# Changing a nanobody against an Hpt domain, side chain by side chain

The target is an Hpt domain-containing protein from Desulfobulbus sp.

Target sequence: MKGQTYRQTIRDHLASAYLLTEEKIDAVLPAFLDTLLAHMLRLEKNLADNDLEQLAKSGHVLKGALLNLGLHELADMAHAIEQCCATPATVPELPQQVSRLRTEIASFTRQAPRRTKQR

Starting nanobody (VHH), numbered sequentially along the chain: QVQLQESGGGLVQAGGSLRLSCTASGRTSSINSMGWFRQAPGKEREFVATVLWSYDVTDYADSVKGRFTISRDNAKNTVYLQMNSLKPEDTAVYYCAASSLFFFSSPSEPDYWGQGTQVTVSS

In silico complex, binder last:
Amino acid sequence: MKGQTYRQTIRDHLASAYLLTEEKIDAVLPAFLDTLLAHMLRLEKNLADNDLEQLAKSGHVLKGALLNLGLHELADMAHAIEQCCATPATVPELPQQVSRLRTEIASFTRQAPRRTKQR
Amino acid sequence: QVQLQESGGGLVQAGGSLRLSCTASGRTSSINSMGWFRQAPGKEREFVATVLWSYDVTDYADSVKGRFTISRDNAKNTVYLQMNSLKPEDTAVYYCAASSLFFFSSPSEPDYWGQGTQVTVSS
């Protein structure tokens, strides 16, 4: 349910902000979602490596990608992660913040490989 | 570290055409979009066109729709701006831009910039 709401928000944004037709949105949306997930996985890797500089950069990139798709609430979450990287007292909050953002992004992205039938 | 090199600017009569090129080099795997901005004397840098790196999805400023076409050749890491029906108001320095964003529309959004190429449209 929440994932359906996010996908509809993205579609509405692409249609209104970029004047894309439904056909074009259908064609590009899977690639946009795959790219968004790749940014999310990069964020998680940088957290696991304890690389705060790269974590902040990946948070910034993820924020921009989310804004491009019209997902402002999620972009705020990515921004908060970016800000935590710059604020030593809040660094211990990063694992929970990253996990919450991953949960939201997972609700509307395709994470597992999909078997594609040849022919 | 991405470097952008523009070419193709010049002087052209009103109604004429020019084609700009921009080639990206370096760590281009982080780029999702490329495009063009322009800056006329005494004006702020303004968005012209953008294209997704991997897909034929484009966006244009209203002032150039129908006259300019952006395209890409990913094998050459190159984007092109075909500018037709040029007007004196199109006179500006044109800057190539690249971003990790899917689209951009303001000068604060690109991560990388070229040095710019002058386009002058005479009446």

Every structure and binding effect described here is a computer prediction rather than a measurement.

## 1. L52F/Y55H

What does L52F/Y55H do to the binder's predicted affinity? It raises it.

The starting nanobody has no reliable placement on the target. With these two CDR2 changes, F52 rests against the target's A31, F32 and T35, and H55 also meets A31. A broad, nonpolar phenyl ring plausibly suits this helical patch, though the changes arrive together and neither can claim the credit alone. This candidate becomes the parent, the design that further changes build on.

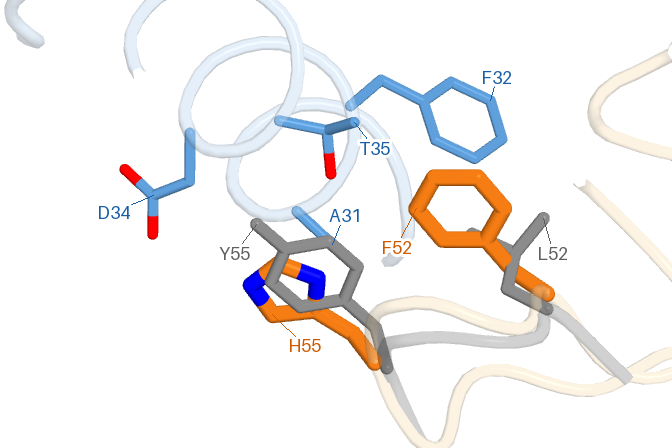
L52F/Y55H with the old binder laid onto the new pose, showing old side chains in gray, new ones in orange, and target A31, F32, D34 and T35 in blue. The close-ups each come from a single predicted structure, whose polar contacts are dashed; the text follows the consensus of the predictions, so the two can differ.

## 2. F102L

Is F102L likely to strengthen binding? No, it is predicted to weaken it greatly.

In the parent's CDR3, F102 nestles against target F32, A65, N68 and L69, and its backbone hydrogen-bonds to N68. The leucine candidate has no dependable pose. Leucine is hydrophobic too, so the ring's size and flat shape probably matter. F102 stays.

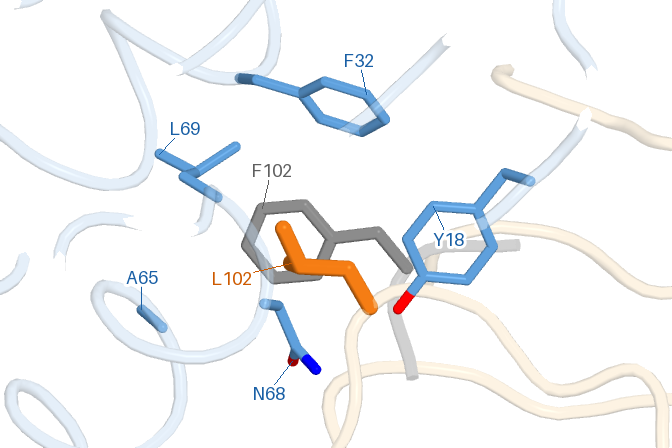
F102L beside target Y18, F32, A65, N68 and L69.

## 3. F52Y/V57T

Might F52Y/V57T be expected to bind more poorly? Yes, much poorer binding is expected.

The parent's F52 covers target A31, F32 and T35, while its V57 lies against target V28. Each change brings a hydroxyl to a largely nonpolar CDR2 contact, where shedding water may be costly. No convincing complex emerges, and both changes are dropped.

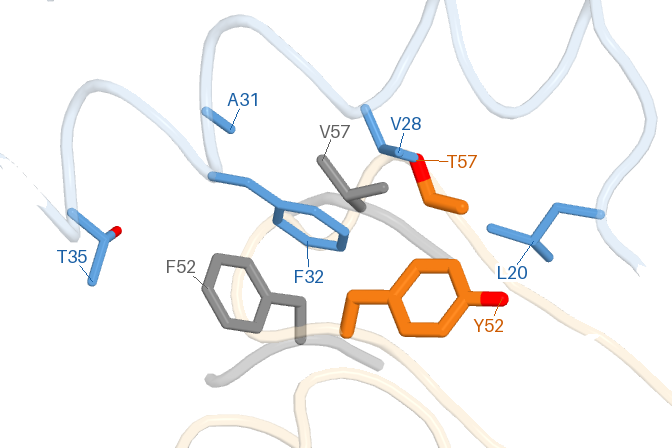
F52Y/V57T with target L20, V28, A31, F32 and T35.

## 4. F52L/F102L

After F52L/F102L, does the binder attach better than before? No, it is predicted to attach less well.

This removes two binder rings that both touch target F32, and the placement becomes uncertain. Curiously, the setback is milder than with F102L alone, which the contacts don't explain. The parent keeps both phenylalanines.

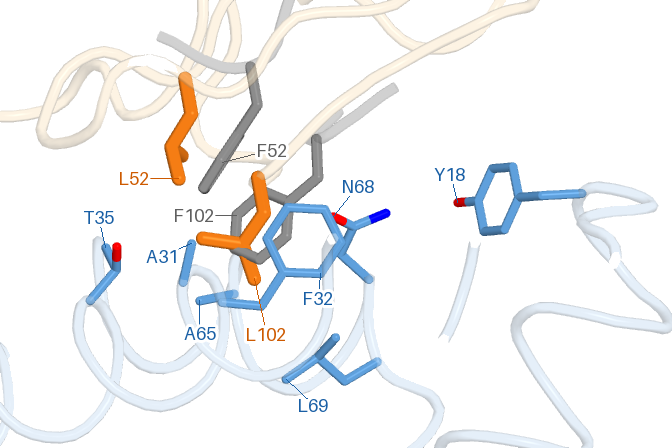
F52L/F102L among target Y18, A31, F32, T35, A65, N68 and L69.

## 5. H55W

What does H55W do to the computed affinity? It lowers it sharply.

The binder's H55 sits against target A31, whereas the tryptophan candidate cannot be placed with confidence. The double ring may be too bulky to lie so close to the helix. Histidine is retained.

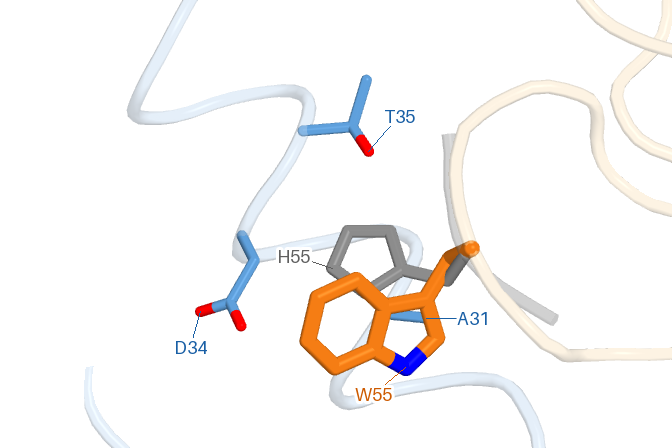
H55W laid onto the parent's pose, near target A31, D34 and T35.

## 6. F52Y

Is F52Y on its own likely to strengthen binding? No, the prediction is weaker binding.

One added hydroxyl is enough to leave the pose unresolved, which suggests that target A31, F32 and T35 prefer a plain phenyl ring. The loss is smaller than with F52Y/V57T, hinting that V57T does harm of its own in that pair. The parent is unchanged.

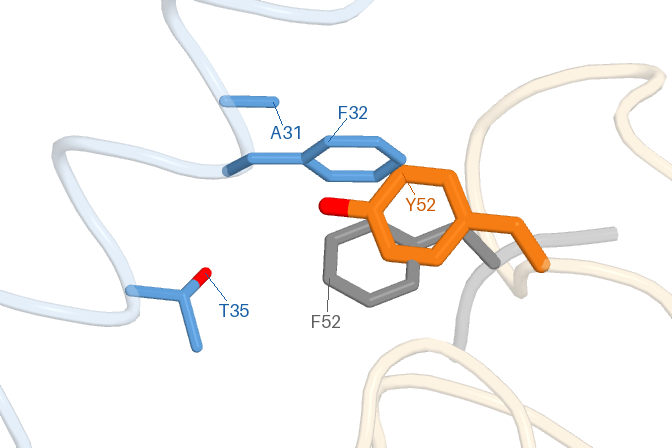
F52Y next to target A31, F32 and T35.

## 7. S54Y

Might the S54Y candidate be expected to bind more poorly? No, it is predicted to bind better.

In CDR2, the small S54 only grazes target T35. Tyrosine lies against both T35 and the target's H39, a helical turn further along, and that extra coverage probably helps. Elsewhere, binder H55 gains a hydrogen bond to the backbone of target A31, and binder F103 picks up contacts with target L20 and K24. S54Y joins the parent.

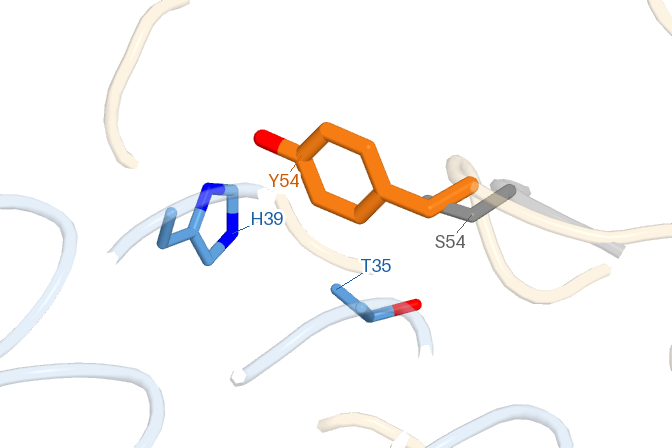
S54Y alongside target T35 and H39.

## 8. F102Q

Does the binder hold on better after F102Q? No, its modelled grip is far weaker.

In the current parent, F102 contacts target F32, A65, N68 and L69, with backbone hydrogen bonds to target Y18 and N68. Glutamine yields no trustworthy pose. Its flexible, polar side chain seems a poor substitute for a rigid ring on this mostly hydrophobic surface, and the change is discarded.

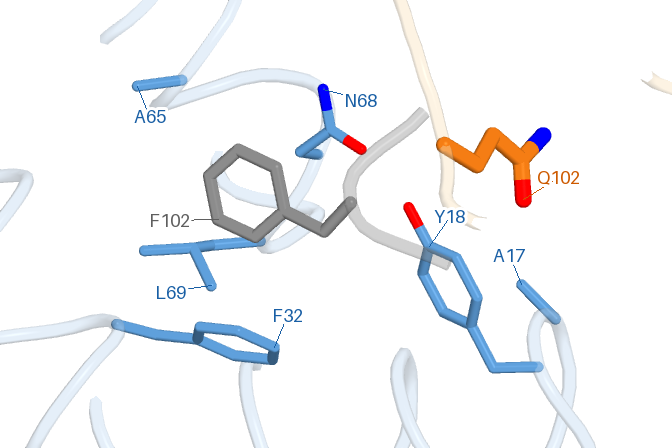
F102Q laid onto the parent's pose, with target A17, Y18, F32, A65, N68 and L69.

## 9. L101I

What does L101I do to predicted affinity? It lowers it a great deal.

L101 in CDR3 merely brushes target Y18 and N68, yet its isomer leaves the binder without a settled position. Those light contacts don't account for so large a loss. Isoleucine branches closer to the backbone and might disturb the loop that carries F102. The parent stands.

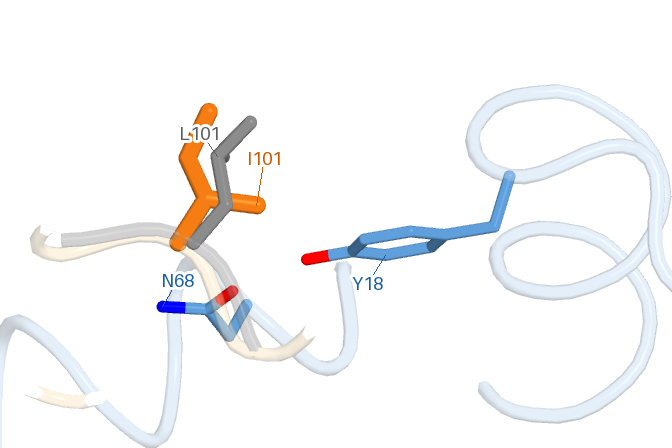
L101I laid onto the parent's pose, near target Y18 and N68.

## 10. S29A/L101I

Is S29A/L101I likely to strengthen binding? No, it is expected to weaken it.

In CDR1, S29 has a glancing contact with target V61, and alanine makes no consistent contact at all. I101 now leans on target Y18, but the backbone hydrogen bond from binder F102 to Y18 disappears, which fits the idea of a disturbed loop. Why S29A softens the loss seen with L101I alone is unclear. Neither change is kept.

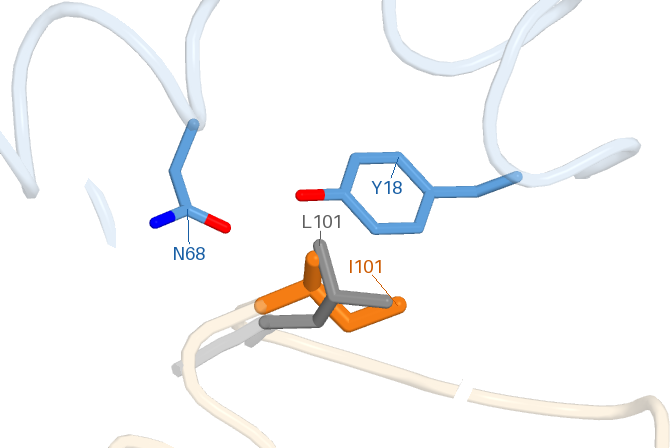
The L101I change of this pair, with target Y18 and N68.

## 11. L101R

Might L101R be expected to bind more poorly? No, better binding is expected.

Where leucine only skims target Y18 and N68, arginine rests on Y18 and hydrogen-bonds to the backbone of target A17. Its long, unbranched stem can lie along an aromatic ring while its tip donates a hydrogen bond, a likely reason for the gain. This candidate is the new parent.

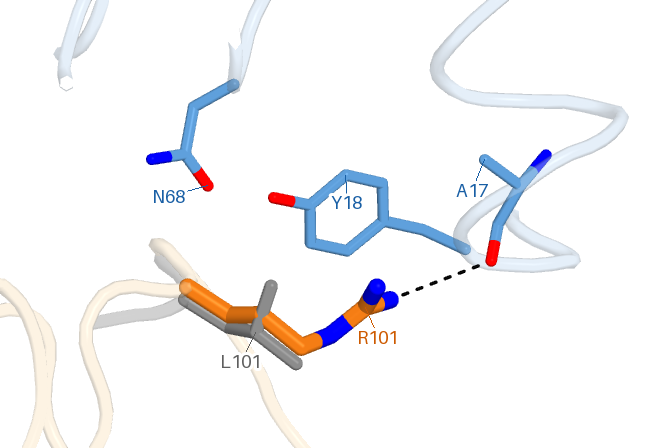
L101R beside target A17, Y18 and N68.

## 12. F102Y

With F102Y, does the binder attach more firmly? No, it is predicted to attach far less well.

Tyrosine keeps the contacts with target F32, A65 and N68, including the backbone hydrogen bond to N68. However, it loses its packing against target Y18 and L69 and the backbone bond to Y18, perhaps because the ring shifts to accommodate the hydroxyl. A new salt bridge between binder D59 and target K24 evidently doesn't compensate. F102 remains.

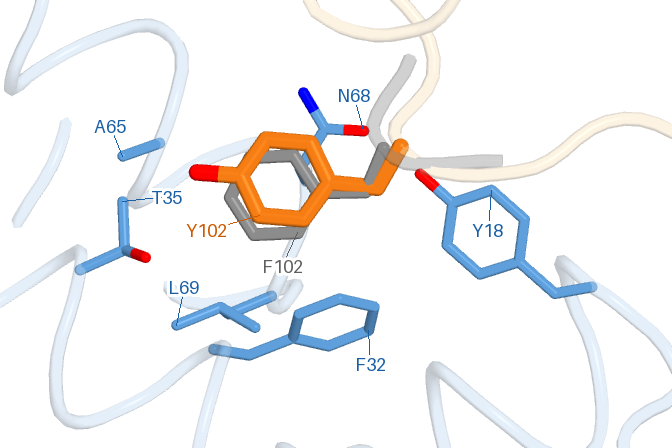
F102Y among target Y18, F32, T35, A65, N68 and L69.

## 13. F102V

What does F102V do to the modelled affinity? It lowers it steeply.

Valine is probably too short to span target Y18, F32, A65, N68 and L69 as the ring does, and no clear binding arrangement emerges. Like leucine, it suggests that being hydrophobic is not enough here. The parent carries on as it is.

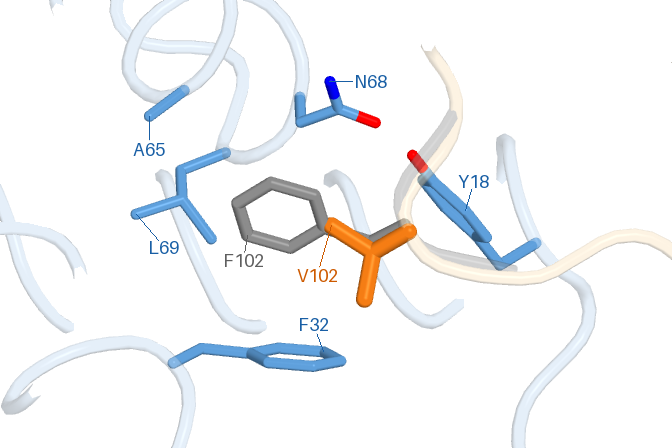
F102V laid onto the parent's pose, with target Y18, F32, A65, N68 and L69.

## 14. Y54V/T58I

Is Y54V/T58I likely to tighten binding? No, it is predicted to loosen it considerably.

In CDR2, valine gives up tyrosine's contact with target H39 and scarcely reaches target T35. The backbone hydrogen bond from binder T58 to target K24 gives way to a faint touch from isoleucine. Over in CDR3, F102 also loses its backbone bond to target Y18. Either change or both could be responsible, and neither goes forward.

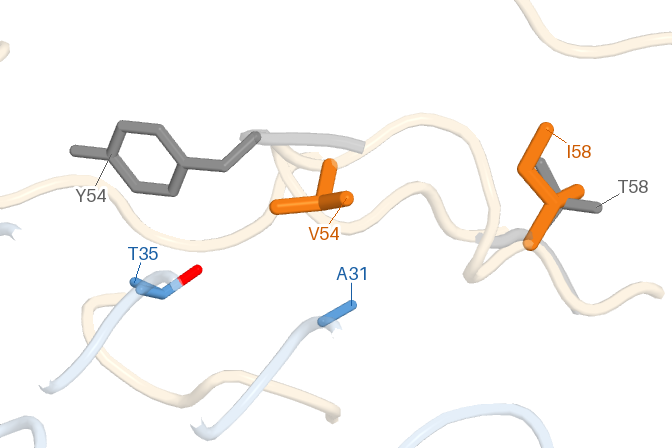
Y54V/T58I with the old binder laid onto the new pose, near target A31 and T35.

## 15. R101W

Might the R101W candidate be expected to bind more poorly? Yes, far poorer binding is predicted.

The parent's arginine both lies against target Y18 and bonds to the backbone of target A17. With tryptophan, the pose is in doubt. Its wide, rigid ring probably cannot follow the path that lets arginine do both jobs. R101 stays.

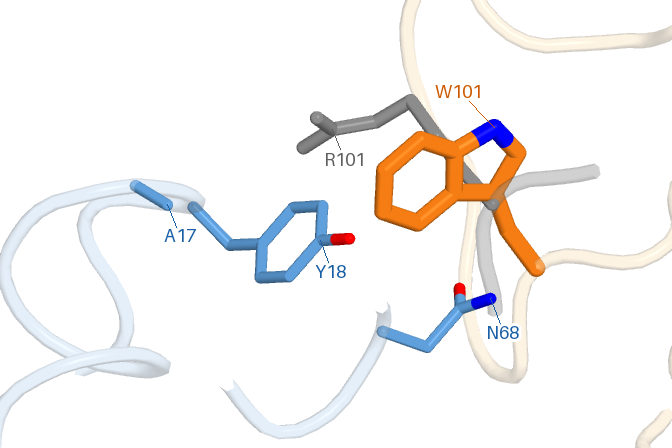
R101W next to target A17, Y18 and N68.

## 16. H55I/F102L

After H55I/F102L, does the binder attach better? No, its computed attachment is much weaker.

In this parent, H55 touches target A31 and hydrogen-bonds to target T35, a bond that isoleucine's side chain cannot make. F102L again removes the ring from the patch around target F32 and L69, and the candidate has no reliable placement. Since F102L is very damaging alone in an earlier parent, the effect of H55I remains unknown. Both are set aside.

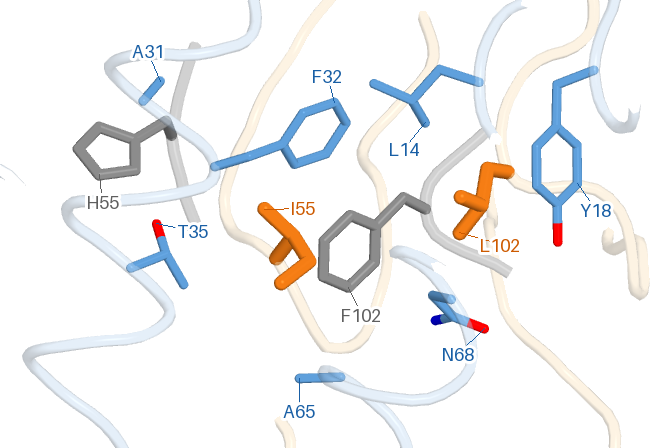
H55I/F102L with target L14, Y18, A31, F32, T35, A65 and N68.

## 17. F103L

What does F103L do to the binder's predicted affinity? It raises it.

In CDR3, F103 contacts target Y18, L20 and K24. Leucine keeps Y18 and trades the other two for target F32, which binder F52 and F102 also touch. The smaller side chain may tuck more neatly into that hydrophobic cluster. The same swap is costly at position 102, so its value depends on the local surroundings. F103L is kept.

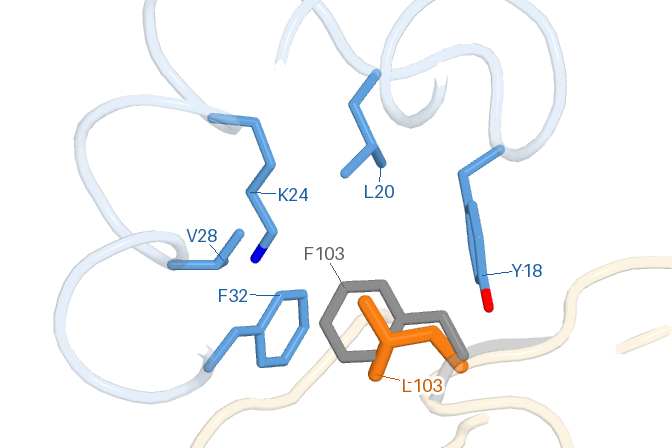
F103L among target Y18, L20, K24, V28 and F32.

## What this target wants from a binder

The best design overall carries L52F/S54Y/Y55H/L101R/F103L. It has a confidently modelled interface and is predicted to bind far better than the starting nanobody.

Final sequence: QVQLQESGGGLVQAGGSLRLSCTASGRTSSINSMGWFRQAPGKEREFVATVFWYHDVTDYADSVKGRFTISRDNAKNTVYLQMNSLKPEDTAVYYCAASSRFLFSSPSEPDYWGQGTQVTVSS

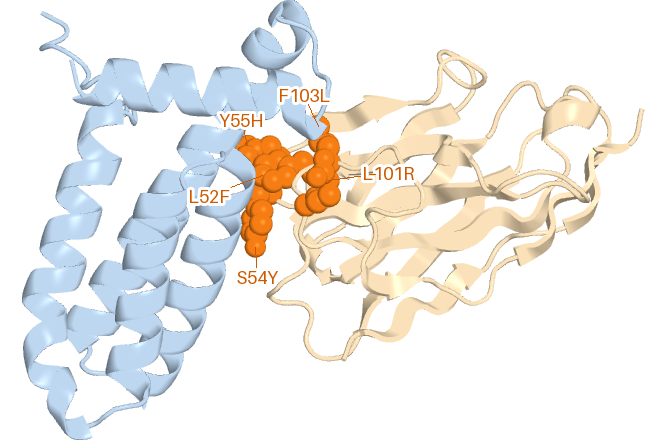
The whole final complex, with the target in pale blue, the binder in pale orange, and side chains that differ from the start as orange spheres.

The predictions favor a binder that gathers hydrophobic side chains from CDR2 and CDR3 around target F32 and surrounds them with hydrogen bonds. In CDR3, that means phenylalanine at 102, spanning target Y18, F32, A65, N68 and L69, and the smaller leucine at 103. Position 101 does best with arginine, a long, flexible donor that reaches the backbone of target A17. The loop's own backbone takes part too, with S100 bonding to target N68 and F102 to target Y18 and N68.

In CDR2, the favored design has a plain phenyl ring at 52 against target F32 and T35, a tyrosine at 54 that extends to target H39, and a compact histidine at 55 that hydrogen-bonds to target T35 and the A31 backbone. Binder V57 covers target V28 and the backbone of binder T58 bonds to target K24, though neither position is changed alone.

The predictions argue against adding a hydroxyl at 52 or 102, replacing the ring at 102 with leucine, valine or glutamine, and placing tryptophan at 55 or 101 or isoleucine at 101. On this surface, even a seemingly conservative swap can carry a large predicted cost.